Researcher: The target is a metal-sensitive transcriptional repressor from the Terrabacteria group, possibly just one domain of it. The site is a mostly helical surface that mixes hydrophobic and charged side chains.

Target sequence: MNEHHHHAHENTKLIINRLSRAIGHLESVKKMVEDGRECSEILIQIAAVKSAVNNIGKLILQDHISHCIVNAVETGDKKVLDDLNRAIDQFIK

Starting minibinder: SRRRELEEMRREMRRLAEEMGDEDLRELYEMFVKIYNAAEDDEANQRLAEALYRHFMEVVERRRRRR

The two are predicted to dock like this:
Amino acid sequence: MNEHHHHAHENTKLIINRLSRAIGHLESVKKMVEDGRECSEILIQIAAVKSAVNNIGKLILQDHISHCIVNAVETGDKKVLDDLNRAIDQFIK
Amino acid sequence: SRRRELEEMRREMRRLAEEMGDEDLRELYEMFVKIYNAAEDDEANQRLAEALYRHFMEVVERRRRRR
């Protein structure tokens, strides 16, 4: 078993549970569309799902920082830092 | 306040990155600044900034031991 993956696996259950909730919520929104609910109601729920997914991305990013940044700097792995910087640009507005 | 604490982290990181002349520390500082200046000021962003700060400081400590 790879030692530096132990910490990622400890957070994996939390991330998966939040993803499962977001999937269930999005499925509910799909049903609202199928049922002909008002656009304003649907958009409120879409915004909630969007926010939930964005926060899952930030949680994954935080976990990645906690596990990888020091080792990447120590080994000179510029790709890890570049990828992290790009991810910040995508999730931080 | 929380915002004041983040501002103190920003100043310390800037000072250390400049004093040590280290490109990796400067890049981590710039990532922190992106989060610090973001229009969204939510707890997820604050925790992300704190994680960057903690690991920035760990890099500083390791570089001081290696000299």

How does the binder sit?

Modeller: Its second and third helices lie against target residues including L61, I65, I69, V70, V73, L81, L84, I88 and I92, with salt bridges to K58, E74, K78 and D89. Nothing here has been made or tested, and all structures and binding effects are computed.

Researcher: In the binder's second helix, D24 touches target V73 and forms a salt bridge with K78. What does D24F do?

Modeller: Predicted binding is about the same, so the starting design remains the current lead. The ring contacts target I69, A72, V73 and L81, while binder E27 takes over the bridge to K78. Gains may be offset by contacts lost at binder E58 and V59.

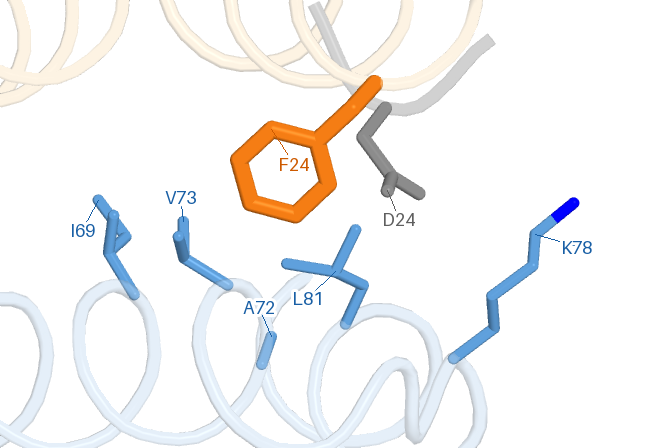
D24F with target I69, A72, V73, K78 and L81, showing the old side chain in gray, the new one in orange and target residues in blue. Each close-up shows one of several predicted models, with close polar atoms joined by dashes; the discussion ignores those that don't recur across predictions.

Researcher: One turn along, binder E27 rests against target L81, close to the like charge of D82. What about E27F?

Modeller: It is predicted to weaken binding sharply, and the mutant has no reliable placement on the target. The ring may be too bulky here, though the contacts do not establish a cause.

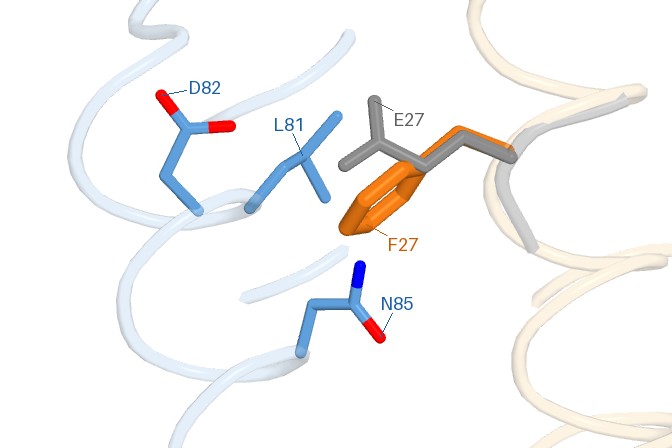
E27F laid onto the earlier design's pose, with target L81, D82 and N85.

Researcher: In the binder's third helix, L52 contacts target I65. How does L52V fare?

Modeller: This mutation is predicted to weaken binding, and the docking becomes uncertain. Valine is shorter and less suited to helices, so it probably struggles to reach the hydrophobic surface.

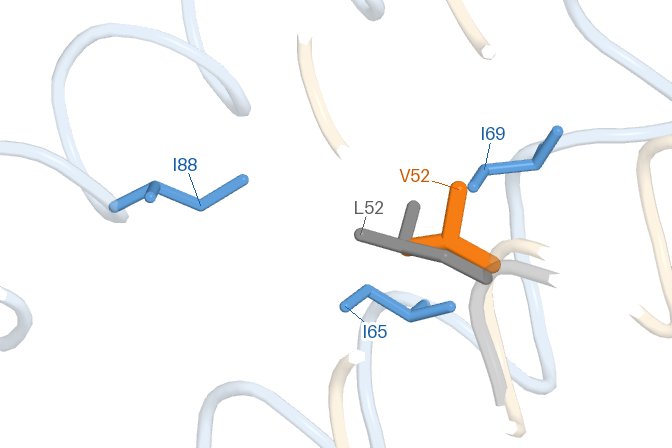
L52V with target I65, I69 and I88.

Researcher: And L52M, replacing the same leucine against I65?

Modeller: Methionine is predicted to strengthen binding, and this mutant becomes the current lead. M52 keeps target I65 and adds I69, while binder N45 gains contact with I92. Taken with valine, this suggests the position rewards a long, flexible hydrophobic chain.

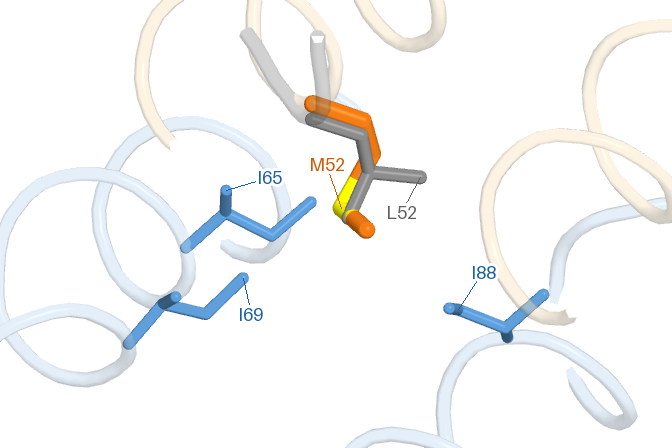
L52M with target I65, I69 and I88.

Researcher: Binder M31, in the second helix, nestles among target L81, L84, N85 and I88. What happens with M31Y?

Modeller: Predicted binding weakens greatly, with no convincing bound arrangement. A rigid ring with a polar hydroxyl probably cannot fit a space that methionine bends into.

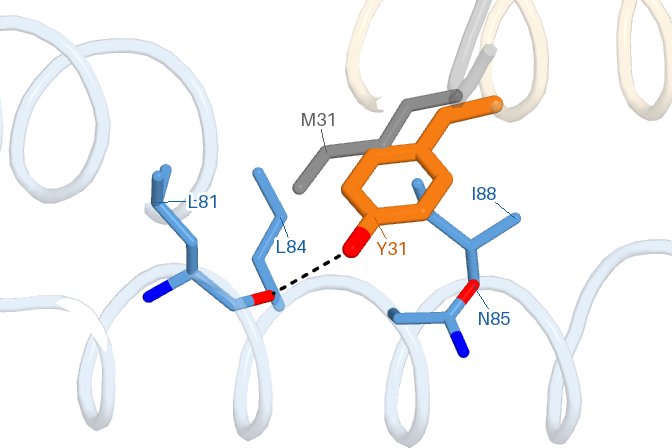
M31Y with target L81, L84, N85 and I88.

Researcher: Back at binder D24, which meets target V73 and K78, what does D24W give?

Modeller: Essentially no change in predicted binding, so it is not kept. Tryptophan spreads over target A72, V73, G76, D77, K78 and L81, and the bridge to E74 passes from binder R66 to R62. As with phenylalanine, extra surface may only compensate for giving up aspartate's salt bridge.

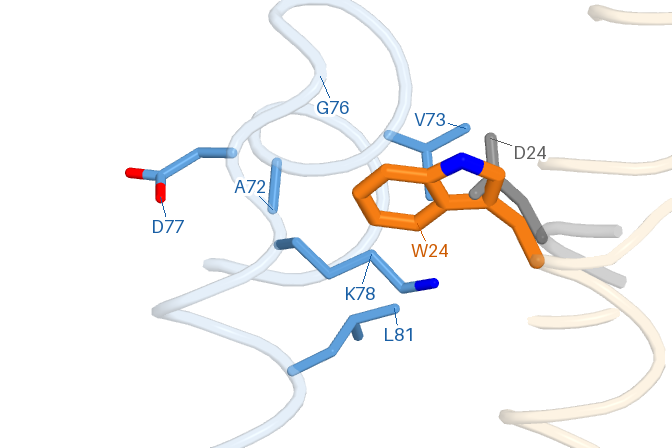
D24W with target A72, V73, G76, D77, K78 and L81.

Researcher: In the current lead, L48 on the third helix touches target L61 and Q62. What about L48I?

Modeller: The swap is predicted to strengthen binding and is carried forward with L52M. I48 contacts target K58 and Q62. Elsewhere, binder L28 reaches V73 and binder R63 pairs with E74. Since the side chain's size is unchanged, its different branching may let the helices settle more favorably.

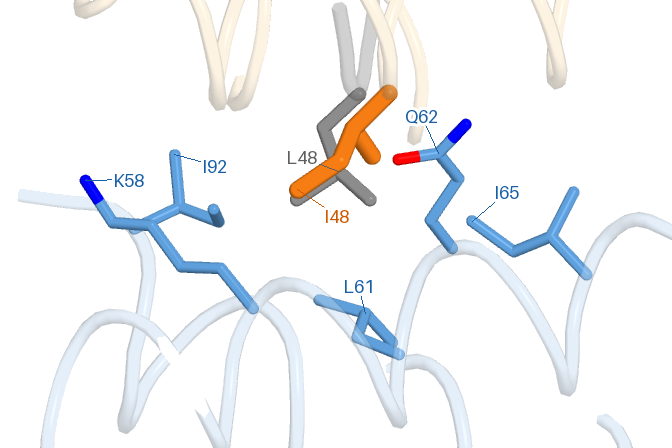
L48I with target K58, L61, Q62, I65 and I92.

Researcher: Binder E27 still lies by target L81 and D82. How does E27F do in this new background?

Modeller: Again it is predicted to weaken binding severely, leaving no dependable pose. Seeing this in both backgrounds suggests that the position itself disfavors the ring or needs its glutamate.

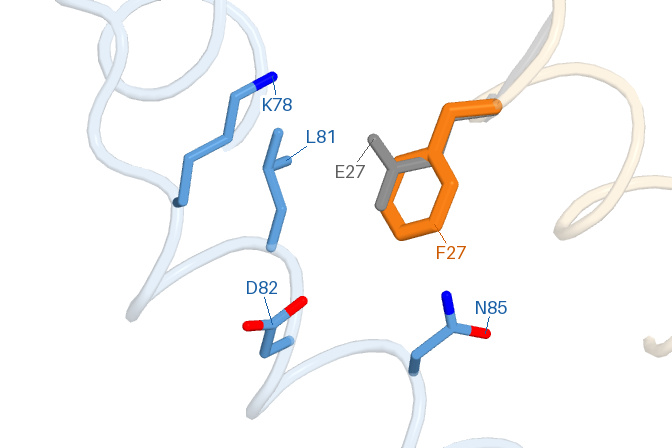
E27F laid onto the earlier design's pose, with target K78, L81, D82 and N85.

Researcher: Binder H55, in the third helix, lies across target I65, S66, I69 and V70. What is the effect of H55G?

Modeller: Glycine is predicted to strengthen binding, and the current lead now carries all of L52M, L48I and H55G. The G55 backbone hydrogen-bonds to target S66. Binder R47 gains Q62 and binder I48 gains L61, while binder E27 and M31 lose L81. Removing the ring probably allows a closer approach, outweighing glycine's usual cost in a helix.

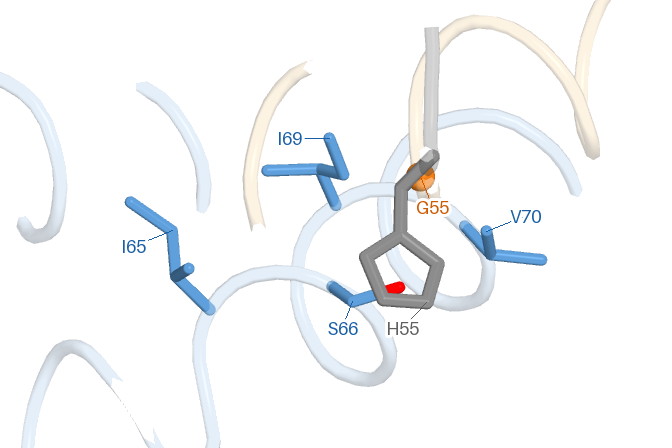
H55G with target I65, S66, I69 and V70.

Researcher: Near the start of that helix, binder N45 hydrogen-bonds to target K58 and touches I92. What about N45A?

Modeller: Weaker binding is predicted, so asparagine stays. Alanine only grazes I92 and has no side-chain group to bond with K58, which likely explains the loss.

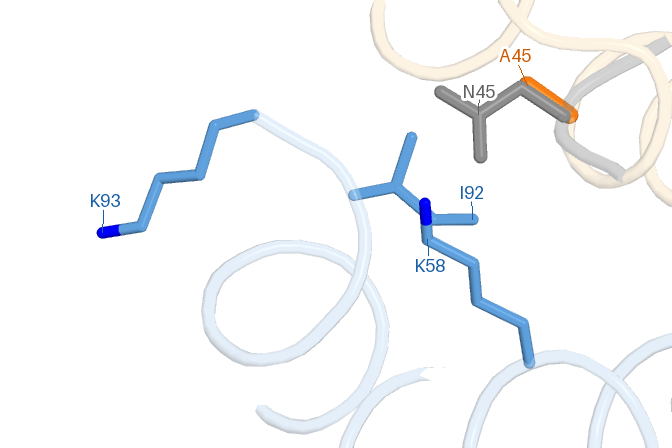
N45A with target K58, I92 and K93.

Researcher: Nearby, binder R47 leans against target Q62. How does R47A turn out?

Modeller: It is predicted to weaken binding substantially, and the complex is no longer well defined. The Q62 contact alone hardly explains so large an effect. Arginine's length or charge may also support the binder's own structure.

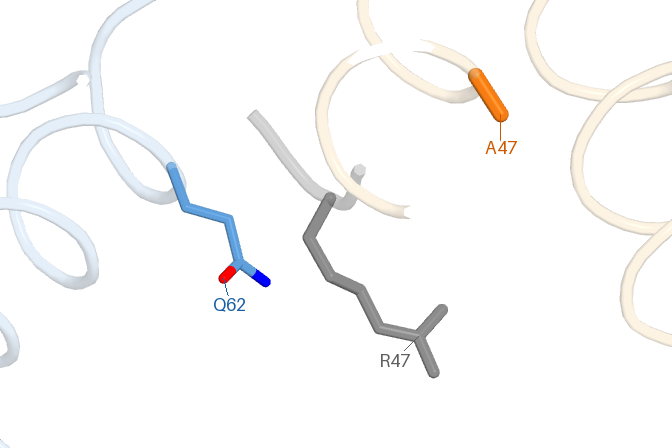
R47A laid onto the earlier design's pose, with target Q62.

Researcher: Binder E40, in a loop, has no consistent target contact in the current lead. And E40D?

Modeller: Predicted binding holds level, and the mutation is not adopted. Aspartate makes no lasting contact either, so shortening this side chain while keeping its charge probably matters little.

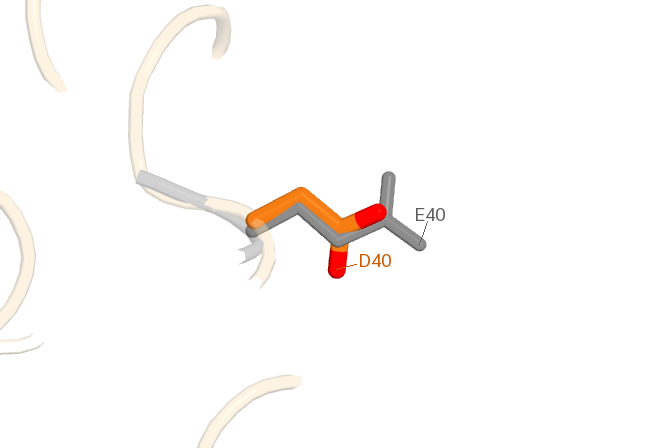
E40D, with no target residue close enough to be drawn.

Researcher: On the third helix, binder V59 touches target V70 and V73. What does V59I change?

Modeller: Little, in terms of predicted binding, so valine remains. Isoleucine meets the same residues, while binder L28 loses V73 and binder R62 loses V70. The added carbon seems to be accommodated without finding anything new.

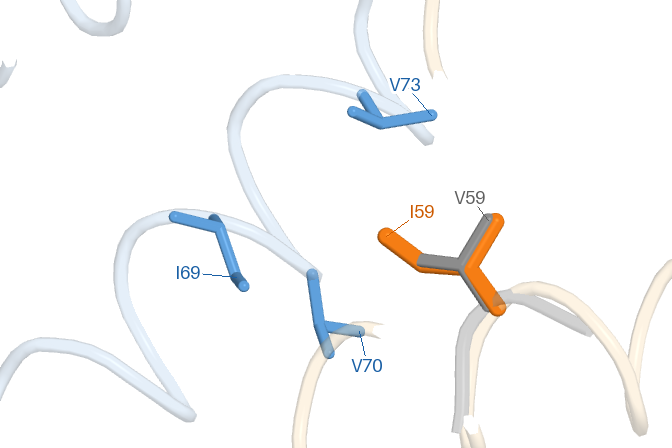
V59I with target I69, V70 and V73.

Researcher: A turn further on, binder R62 contacts target V70 and E74. What about R62K?

Modeller: The prediction is for comparable binding, and the current lead stands. Lysine forms a salt bridge with E74 but leaves V70, and binder L28 loses V73. These changes plausibly cancel.

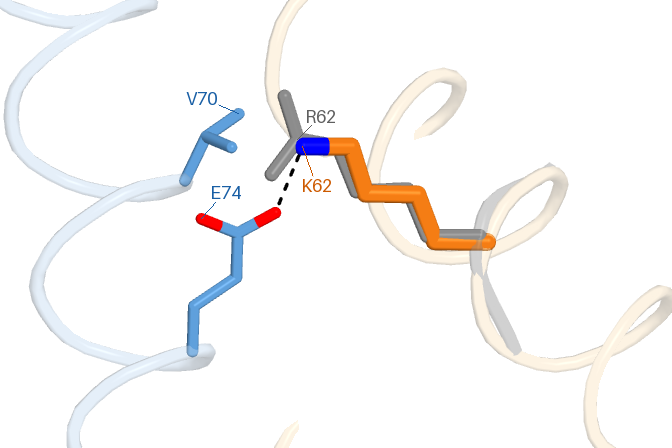
R62K with target V70 and E74.

Researcher: Returning to binder R47, against target Q62, what does R47E do?

Modeller: Glutamate is predicted to weaken binding heavily, with no trustworthy docking. Like alanine, it removes both arginine's reach and its positive charge, so these mutants cannot tell us which matters more.

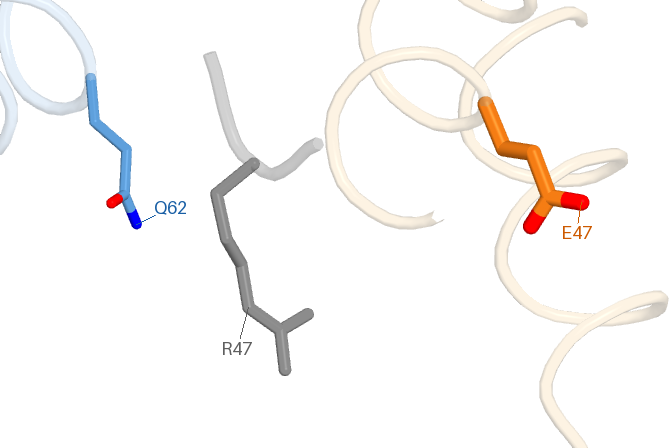
R47E laid onto the earlier design's pose, with target Q62.

Researcher: In the second helix, binder K34 hydrogen-bonds to target N85, touches I88 and forms a salt bridge with D89. How does K34E fare?

Modeller: This mutation is predicted to weaken binding drastically, and the mutant finds no clear position. Reversing the charge likely turns attraction to D89 into repulsion.

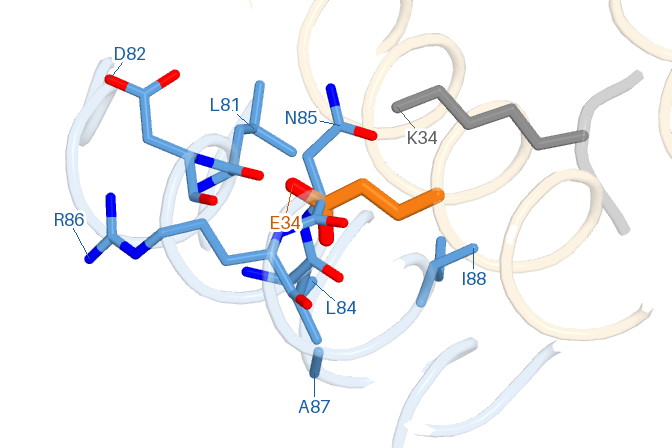
K34E laid onto the earlier design's pose, with target L81, D82, L84, N85, R86, A87 and I88.

Researcher: Which design is best overall?

Modeller: The one with L48I, L52M and H55G. It is predicted to bind far more strongly than the starting design, and its interface is modelled with confidence.

Final sequence: SRRRELEEMRREMRRLAEEMGDEDLRELYEMFVKIYNAAEDDEANQRIAEAMYRGFMEVVERRRRRR

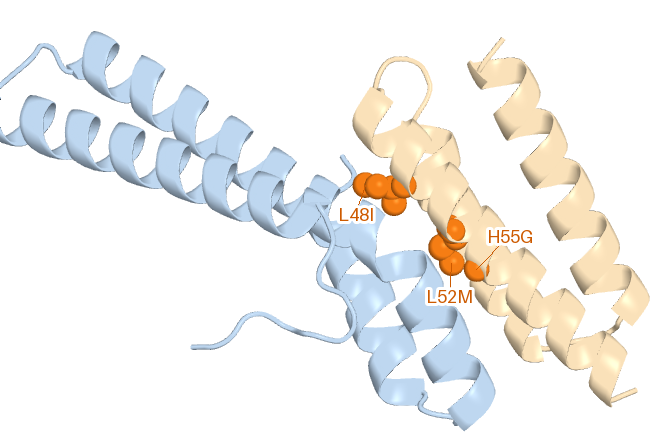
The final complex, with the target in pale blue, the binder in pale orange and side chains that differ from the start as orange spheres.

Researcher: So what does this target want from a binder?

Modeller: The predictions favor hydrophobic side chains of well-matched shape: binder M52 against target I65 and I69, I48 against K58, L61 and Q62, and M31 against L84, N85 and I88. Binder L28, I35 and V59 extend that surface. At binder position 55, they favor glycine over histidine, with the backbone meeting target S66.

Around this core, they favor keeping binder K34 for target N85 and D89, N45 for K58, and R47 beside Q62. Binder E27 also stays, pairing with target K78 in the final model. Positions 24, 40, 59 and 62 tolerate the substitutions tried, with no clear predicted gain. The changes to avoid are phenylalanine at 27, tyrosine at 31, valine at 52, alanine at 45 or 47, and glutamate at 34 or 47.